User: The target is a GNAT family acetyltransferase from Pseudomonadota: MKFSPGSAVEFRTFLPSDHERLVQLWHECDLTRPWNDPADDIRQCIENPSSELLVAIAGDILCGSVMMGCDGHRGWVYYLAVDPKTRHQGIGRTLMDYAETWMRARKVPKIQAMIRHDNLAVRGFYGRLNYRDGDVQLVQKWLTDETS

The starting design is a 73-residue minibinder: MSIADVYLDIIGEVEDRNLRVPMMLIYIKLLDSNLDKDDIENWEEIFEEFSEEYPEFKEDFDEALERLREARQ

The predicted pose of the binder on its target:
Amino acid sequence: MKFSPGSAVEFRTFLPSDHERLVQLWHECDLTRPWNDPADDIRQCIENPSSELLVAIAGDILCGSVMMGCDGHRGWVYYLAVDPKTRHQGIGRTLMDYAETWMRARKVPKIQAMIRHDNLAVRGFYGRLNYRDGDVQLVQKWLTDETS
Amino acid sequence: MSIADVYLDIIGEVEDRNLRVPMMLIYIKLLDSNLDKDDIENWEEIFEEFSEEYPEFKEDFDEALERLREARQ
């Protein structure tokens, strides 16, 4: 099967009509949390020229996504999702190849993702793509709970 | 500067996300195929294929290809 023309899988930028199915895909892939608003994340990504949201469509069904961006120092990947029903077709690899090429075109020398400790499948996926664990600890502070 | 490096610079200049996606997929197709990225004929073949699928971007693809031909010498 050809990867591009005549392929069963189309890759394109996010469209507003994708919104409901994309959020549902993220939920099915355990990428949503009650304290994060996916609609805000999508809007911020679309409005930022240093970020991009790519979707994968198989037979008119949205089956994959990757959100990529750079912060002026590093490249970051968020919301990498592949519908389990379409796995093993190389969709995840193509999405990451796209993200890596996107970073190379912007002269970003390192691409990074945050992976939940208990997600062995995702860790295995990135390991097969030659990603290495960072020797760092992530620390966080919410700034929005001080708005009152 | 290799043909592939020139192409990455061209992609970096693109602001229209609808154009950038197929241009990125061209690069990825070369990457996946193990084709020689310094052989301009491999680029010409893949650009022809993408021009058929994305006829609205044919002029953009032709411009990019011409820049690659200049780099190949």
């Amino acid at each position: 099967m050809k990867f591009s023309p005549g392929s069963a899988v189309e890759f394109r930028t996010f469209l507003p009509s994708d919104h409901e199915r994309l959020v549902q895909l993220w939920h099915e892939c355990d990428l949503t949390r009650p304290w994060n608003d996916p609609a805000d994340d999508i809007r911020q990504c679309i409005e930022n020229p240093s970020s991009e949201l790519l979707v994968a469509i198989a037979g008119d069904i949205l089956c994959g996504s990757v959100m990529m961006g750079c912060d002026g120092h590093r490249g970051w990947v968020y919301y990498l999702a592949v519908d389990p029903k379409t796995r093993h077709q190389g969709i995840g690899r193509t999405l990451m190849d796209y993200a890596e090429t996107w970073m190379r075109a912007r002269k970003v020398p390192k691409i990074q993702a945050m992976i939940r400790h208990d997600n062995l499948a995702v860790r295995g996926f990135y390991g097969r793509l030659n990603y290495r664990d960072g020797d760092v600890q992530l620390v966080q502070k919410w700034l929005t709970d001080e708005t009152s | 500067m290799s043909i592939a490096d020139v192409y990455l610079d061209i992609i970096g200049e693109v602001e229209d996300r609808n154009l950038r996606v197929p241009m990125m997929l061209i690069y990825i197709k070369l990457l996946d195929s193990n084709l020689d990225k310094d052989d301009i004929e491999n680029w010409e073949e893949i650009f022809e294929e993408f021009s058929e699928e994305y006829p609205e971007f044919k002029e953009d693809f032709d411009e990019a290809l011409e820049r690659l031909r200049e780099a190949r010498q």

Where does the binder sit?

Model: Mainly against a target helix bearing Asp97, Tyr98, Thr101, Trp102, Arg104 and Ala105. All structures and binding outcomes here are computed predictions, not measurements.

The binder's second helix lays Met24, Tyr27 and Ile28 along that surface, while its Leu25 meets target Phe3 and Phe11. Binder Arg17 hydrogen-bonds to the target backbone at Ile46, Asn48 and Ser51, and binder Arg20 pairs with target Glu52. From the binder's first helix, Leu8 and Ile11 cover target Ala105, and Asp9 pairs with target Lys107.

User: What happens in the first round, with Arg17Lys and Ile28Tyr?

Model: The modelled interaction gets much weaker. The variant has no reliable placement, so its contacts are unknown. Lysine cannot reproduce arginine's spread of hydrogen bonds, and tyrosine may be too large for the space Ile28 fills between target Phe3, Asp97 and Tyr98, but this round cannot separate the two effects.

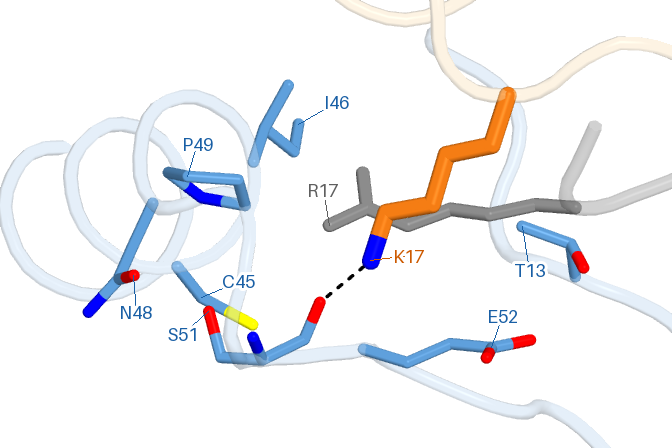
Arg17Lys, with the old side chain in gray, the new one in orange and target residues, including Ile46, Asn48, Ser51 and Glu52, in blue. Throughout, dashed lines are the polar contacts of just the one model drawn; some don't hold up in repeat predictions, and the text doesn't count them.

User: What about Arg72Ala?

Model: Predicted binding is essentially unchanged. Position 72 lies in the binder's fourth helix, where neither side chain keeps contact with the target. The substitution is not kept.

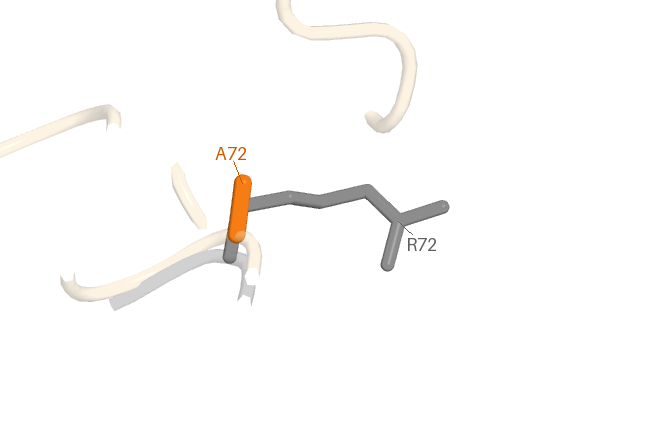
Arg72Ala, with no target residue near enough to draw.

User: And Arg17Lys together with Phe50Ala?

Model: The pair is computed to be about neutral, so the starting design stays. Lys17 gives up the backbone hydrogen bonds and rests against target Thr13. In the binder's third helix, Phe50 only grazes target Phe3, whereas Ala50 sits against it, as does binder Ile26. Closer packing there may offset a loss at position 17, or lysine may simply be tolerated.

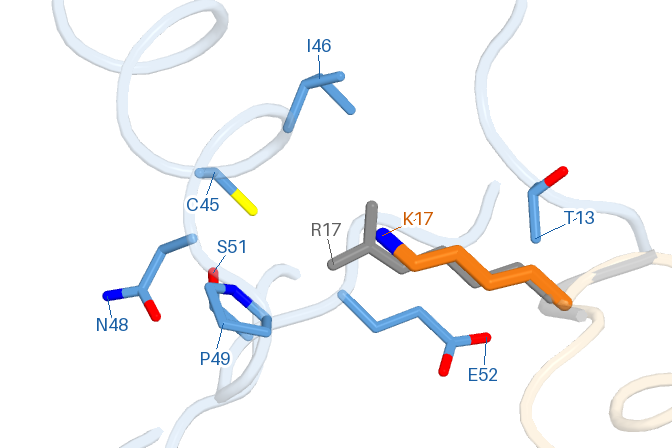
Arg17Lys among target Thr13, Ile46, Asn48, Ser51 and Glu52.

User: How does Asn18Ser fare?

Model: It is predicted to impair binding severely, leaving no dependable arrangement of the complex. Asn18, in the binder's second helix, only brushes target Thr13, so its contacts do not explain so large an effect.

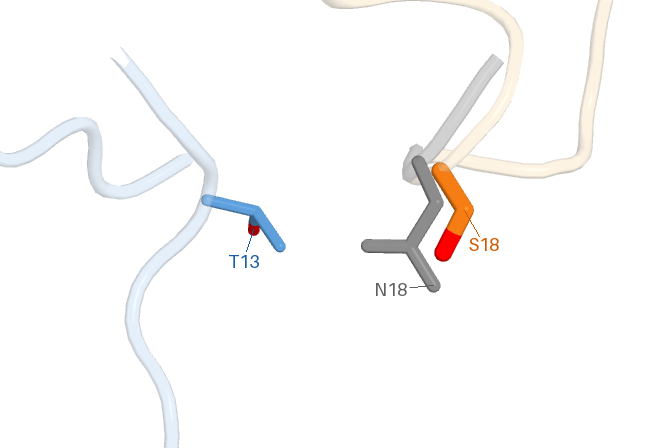
Asn18Ser beside target Thr13.

User: What does Leu8Arg do?

Model: This variant is expected to be a far weaker binder. Leu8 lies against target Arg104 and Ala105, and with arginine the binder cannot be placed with confidence. A positive charge beside target Arg104 is plausibly repelled, and leucine's nonpolar fit is probably lost too.

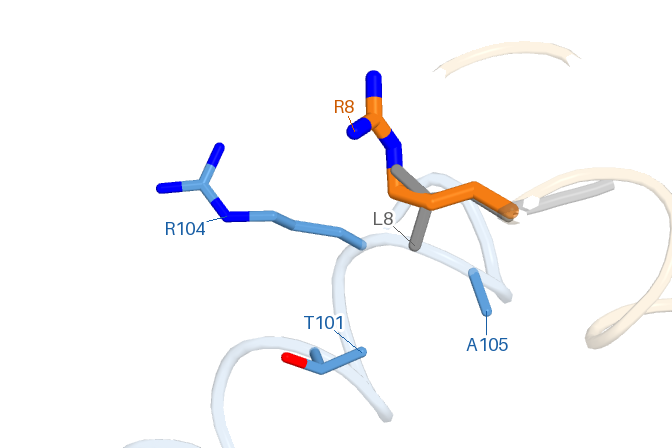
Leu8Arg near target Thr101, Arg104 and Ala105.

User: And Leu25Gln?

Model: It is predicted to boost binding greatly. Leucine touches target Phe3 and Phe11; glutamine stays against Phe3 and now also meets target Tyr98, forming a hydrogen bond with it. The likely gain is that an amide can engage the tyrosine's hydroxyl while the rest of the side chain lies among the aromatic rings. The Gln25 variant becomes the best design so far.

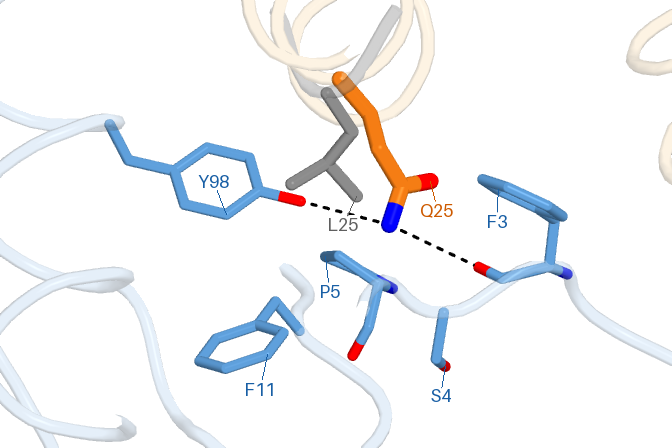
Leu25Gln with target Phe3, Phe11 and Tyr98.

User: From that design, what do Gln25Leu and Lys37Leu give?

Model: The modelled interaction becomes far weaker. Leu25 touches target Phe11 but loses glutamine's contacts with Phe3 and Tyr98, and binder Arg17 comes away from target Glu52. Position 37, in a binder loop, has no lasting target contact either way. Undoing the previous round's substitution is the probable cause.

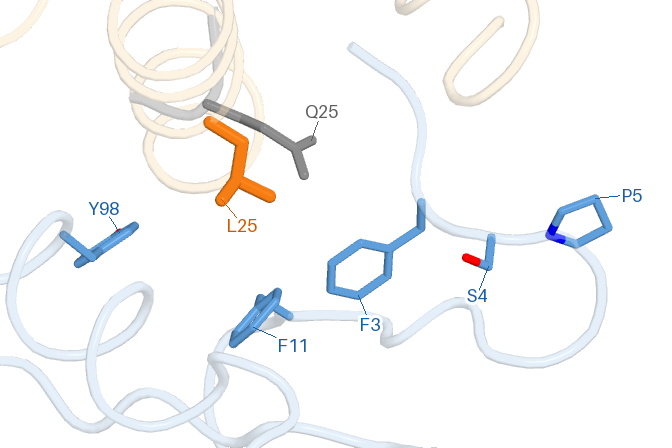
Gln25Leu with target Phe3, Phe11 and Tyr98.

User: What about Arg20Lys with Gln25Ile?

Model: Together they are computed to be strongly unfavorable. Lys20 loses the salt bridge to target Glu52 and sits near the like charge of target Arg106. Ile25 touches target Met1 and Phe3 but cannot hydrogen-bond to Tyr98. Binder Arg17 also loses its hold on target Ile46 and Glu52. Either substitution could be responsible, and neither is kept.

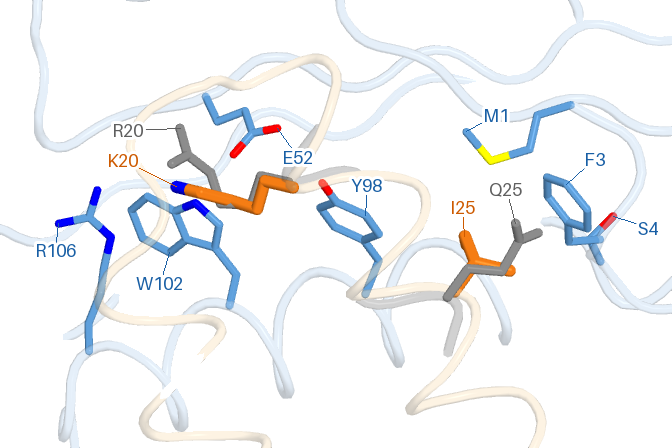
Arg20Lys and Gln25Ile with target Met1, Phe3, Glu52, Tyr98 and Arg106.

User: How does the round with Arg17Trp go?

Model: It is predicted to diminish binding sharply. Tryptophan still touches target Thr13 and Glu52, hydrogen-bonds to the latter, and reaches target Met68 and Trp102. However, arginine's backbone hydrogen bonds disappear, binder Arg20 loses its salt bridge, and binder Val21 leaves target Arg12. The bulky ring seems to unsettle its neighbors, at a cost its new contacts do not repay.

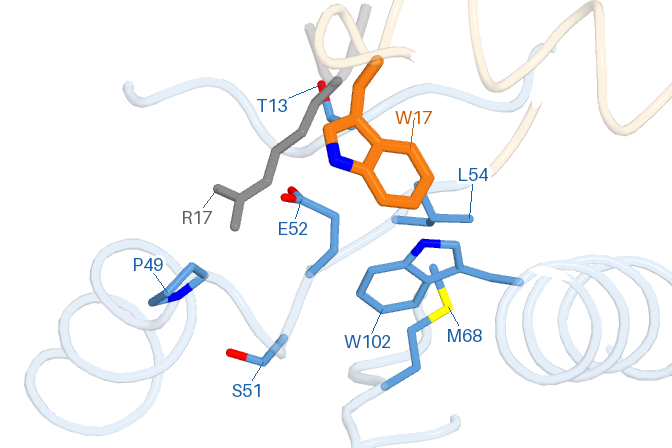
Arg17Trp among target Thr13, Glu52, Met68 and Trp102.

User: And Leu8Phe?

Model: The expected result is a much weaker binder, with no trustworthy docked position. Phenylalanine is nonpolar like leucine, which suggests that size and shape also matter against target Arg104 and Ala105.

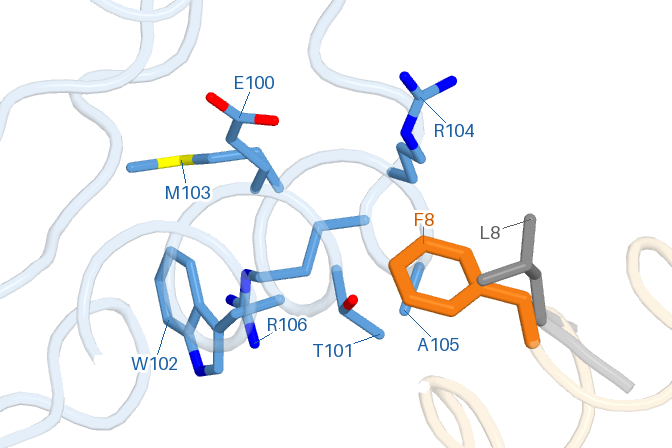
Leu8Phe laid onto the earlier design's pose, near target Thr101, Arg104 and Ala105.

User: What about Leu8Glu?

Model: It is computed to be unfavorable. Glutamate still lies against target Arg104, but forms no salt bridge and loses target Ala105. With positive, aromatic and negative replacements all faring worse, this spot appears to prefer a medium-sized aliphatic side chain. Leu8 stays.

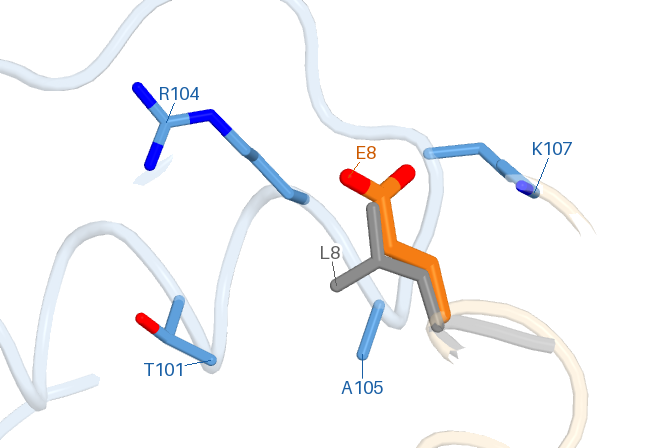
Leu8Glu near target Arg104, Ala105 and Lys107.

User: What comes of Asp32Arg with Lys37Leu?

Model: The modelled interaction gets stronger. Asp32, in the binder's second helix, faces the like charge of target Asp97. Arginine forms a salt bridge with that aspartate and a hydrogen bond with target Thr94, although target Arg93 is close. Leu37 still makes no stable target contact, so the charge reversal is the likelier explanation, but it is not tested alone. Both substitutions join Gln25 in the best design so far.

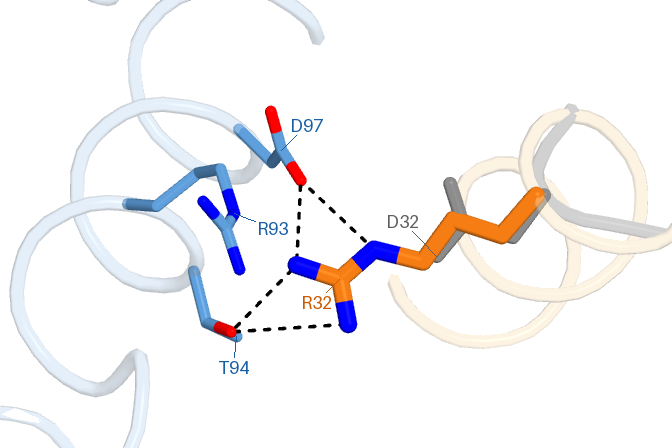
Asp32Arg with target Arg93, Thr94 and Asp97.

User: And Met24Gln with Glu49Tyr?

Model: The pair is predicted to impair binding. Gln24 keeps methionine's contacts with target Tyr98, Thr101 and Trp102 and adds a hydrogen bond to the Tyr98 backbone. In the binder's third helix, position 49 moves from target Lys2 to Phe3 and Ser4, while elsewhere binder Val21 gains contact with target Leu54. Burying an amide among aromatic rings may be costly, as may removing a negative charge near target Lys2; the two cannot be told apart here.

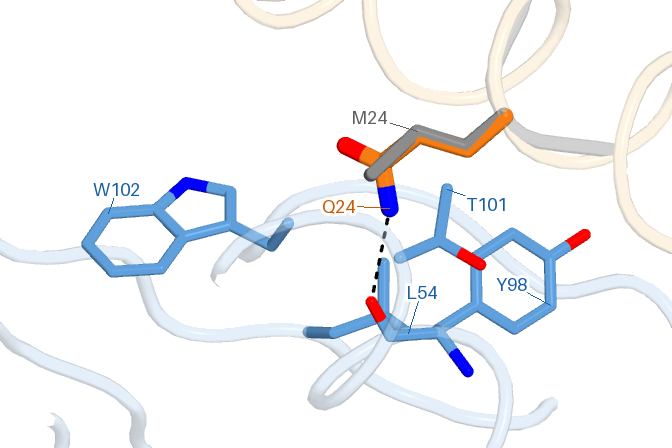
Met24Gln among target Leu54, Tyr98, Thr101 and Trp102.

User: What does Leu30Gln do?

Model: It is computed to be highly unfavorable, and the binder finds no well-defined position. Leu30 has no persistent target contact in this design, so the interface does not explain the result. The leucine may help hold the binder's own helices together.

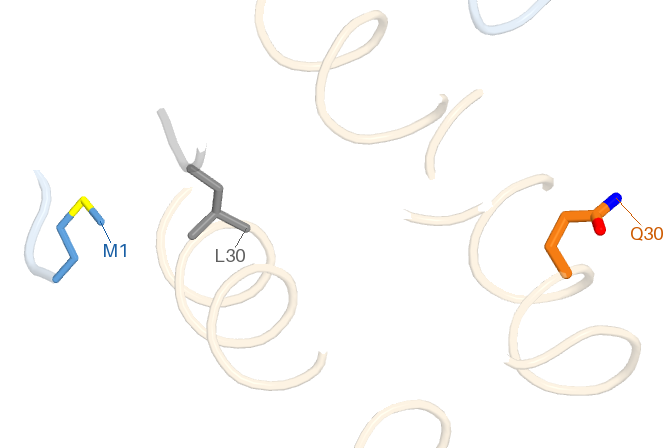
Leu30Gln laid onto the earlier design's pose, with target Met1.

User: How about Tyr27Met?

Model: The modelled interaction stays about level. Both side chains rest on target Thr101, suggesting that this contact does not require a ring. Tyr27 is retained.

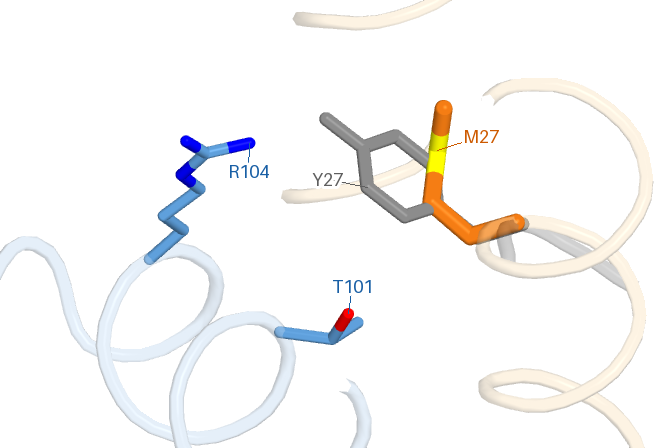
Tyr27Met beside target Thr101 and Arg104.

User: And Pro22Arg?

Model: It is predicted to improve binding, and it is kept. Pro22 makes no consistent target contact, whereas arginine hydrogen-bonds to the backbone of target Phe11. Binder Glu45 also gains a salt bridge with target Lys2. Both contacts may help, and removing a proline may make the binder's second helix more regular.

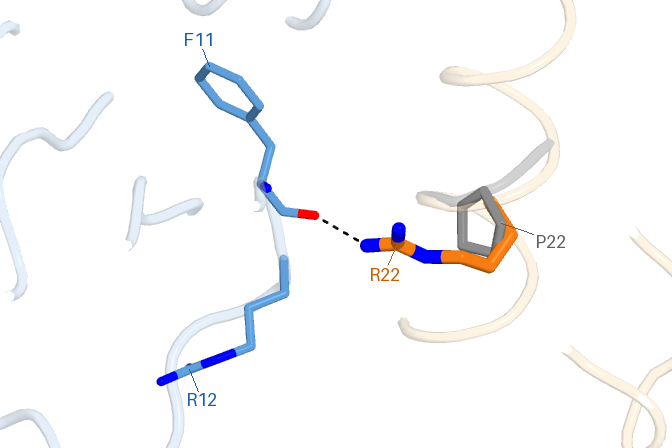
Pro22Arg with target Phe11 and Arg12.

User: Which design is best overall?

Model: The one carrying Pro22Arg, Leu25Gln, Asp32Arg and Lys37Leu. It is expected to be a far stronger binder than the start, and its interface is predicted with confidence.

Its sequence is: MSIADVYLDIIGEVEDRNLRVRMMQIYIKLLRSNLDLDDIENWEEIFEEFSEEYPEFKEDFDEALERLREARQ

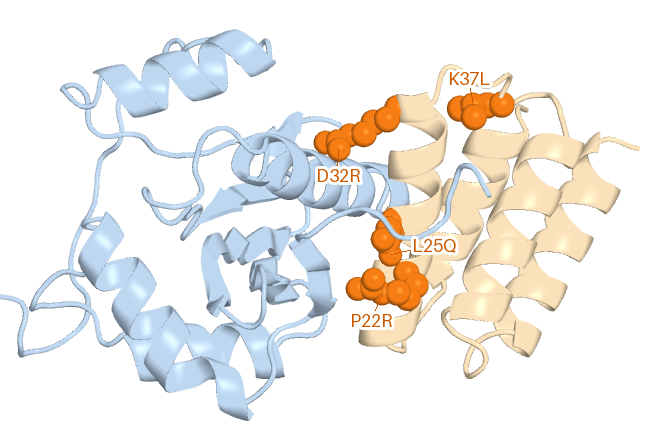
The whole final complex, with the target pale blue, the binder pale orange and the side chains that differ from the start as orange spheres.

User: What does this target want from a binder?

Model: The predictions favor a helix with a nonpolar center: binder Met24, Tyr27 and Ile28 against the target surface around Tyr98, Thr101 and Trp102, with methionine also tolerated at 27. Alongside, they favor leucine at 8 against target Arg104 and Ala105, and glutamine at 25 against target Tyr98, although its hydrogen bond is absent from the final model. In that model, binder Leu30, Leu35, Ile46 and Glu49 gather around target Phe3.

Around this center, the favored design uses arginines: at 17 and 22 to reach the target backbone, and at 20 and 32 to pair with target Glu52 and Asp97. Binder Asp9 and Glu45 match target Lys107 and Lys2.

The predictions argue against charged or aromatic side chains at binder position 8, tryptophan at 17, serine at 18, leucine at 25 and glutamine at 30. Less certainly, since the evidence comes from paired substitutions, they disfavor lysine at 20, glutamine at 24, isoleucine at 25, tyrosine at 28 or 49, and a negative charge at 32 facing target Asp97.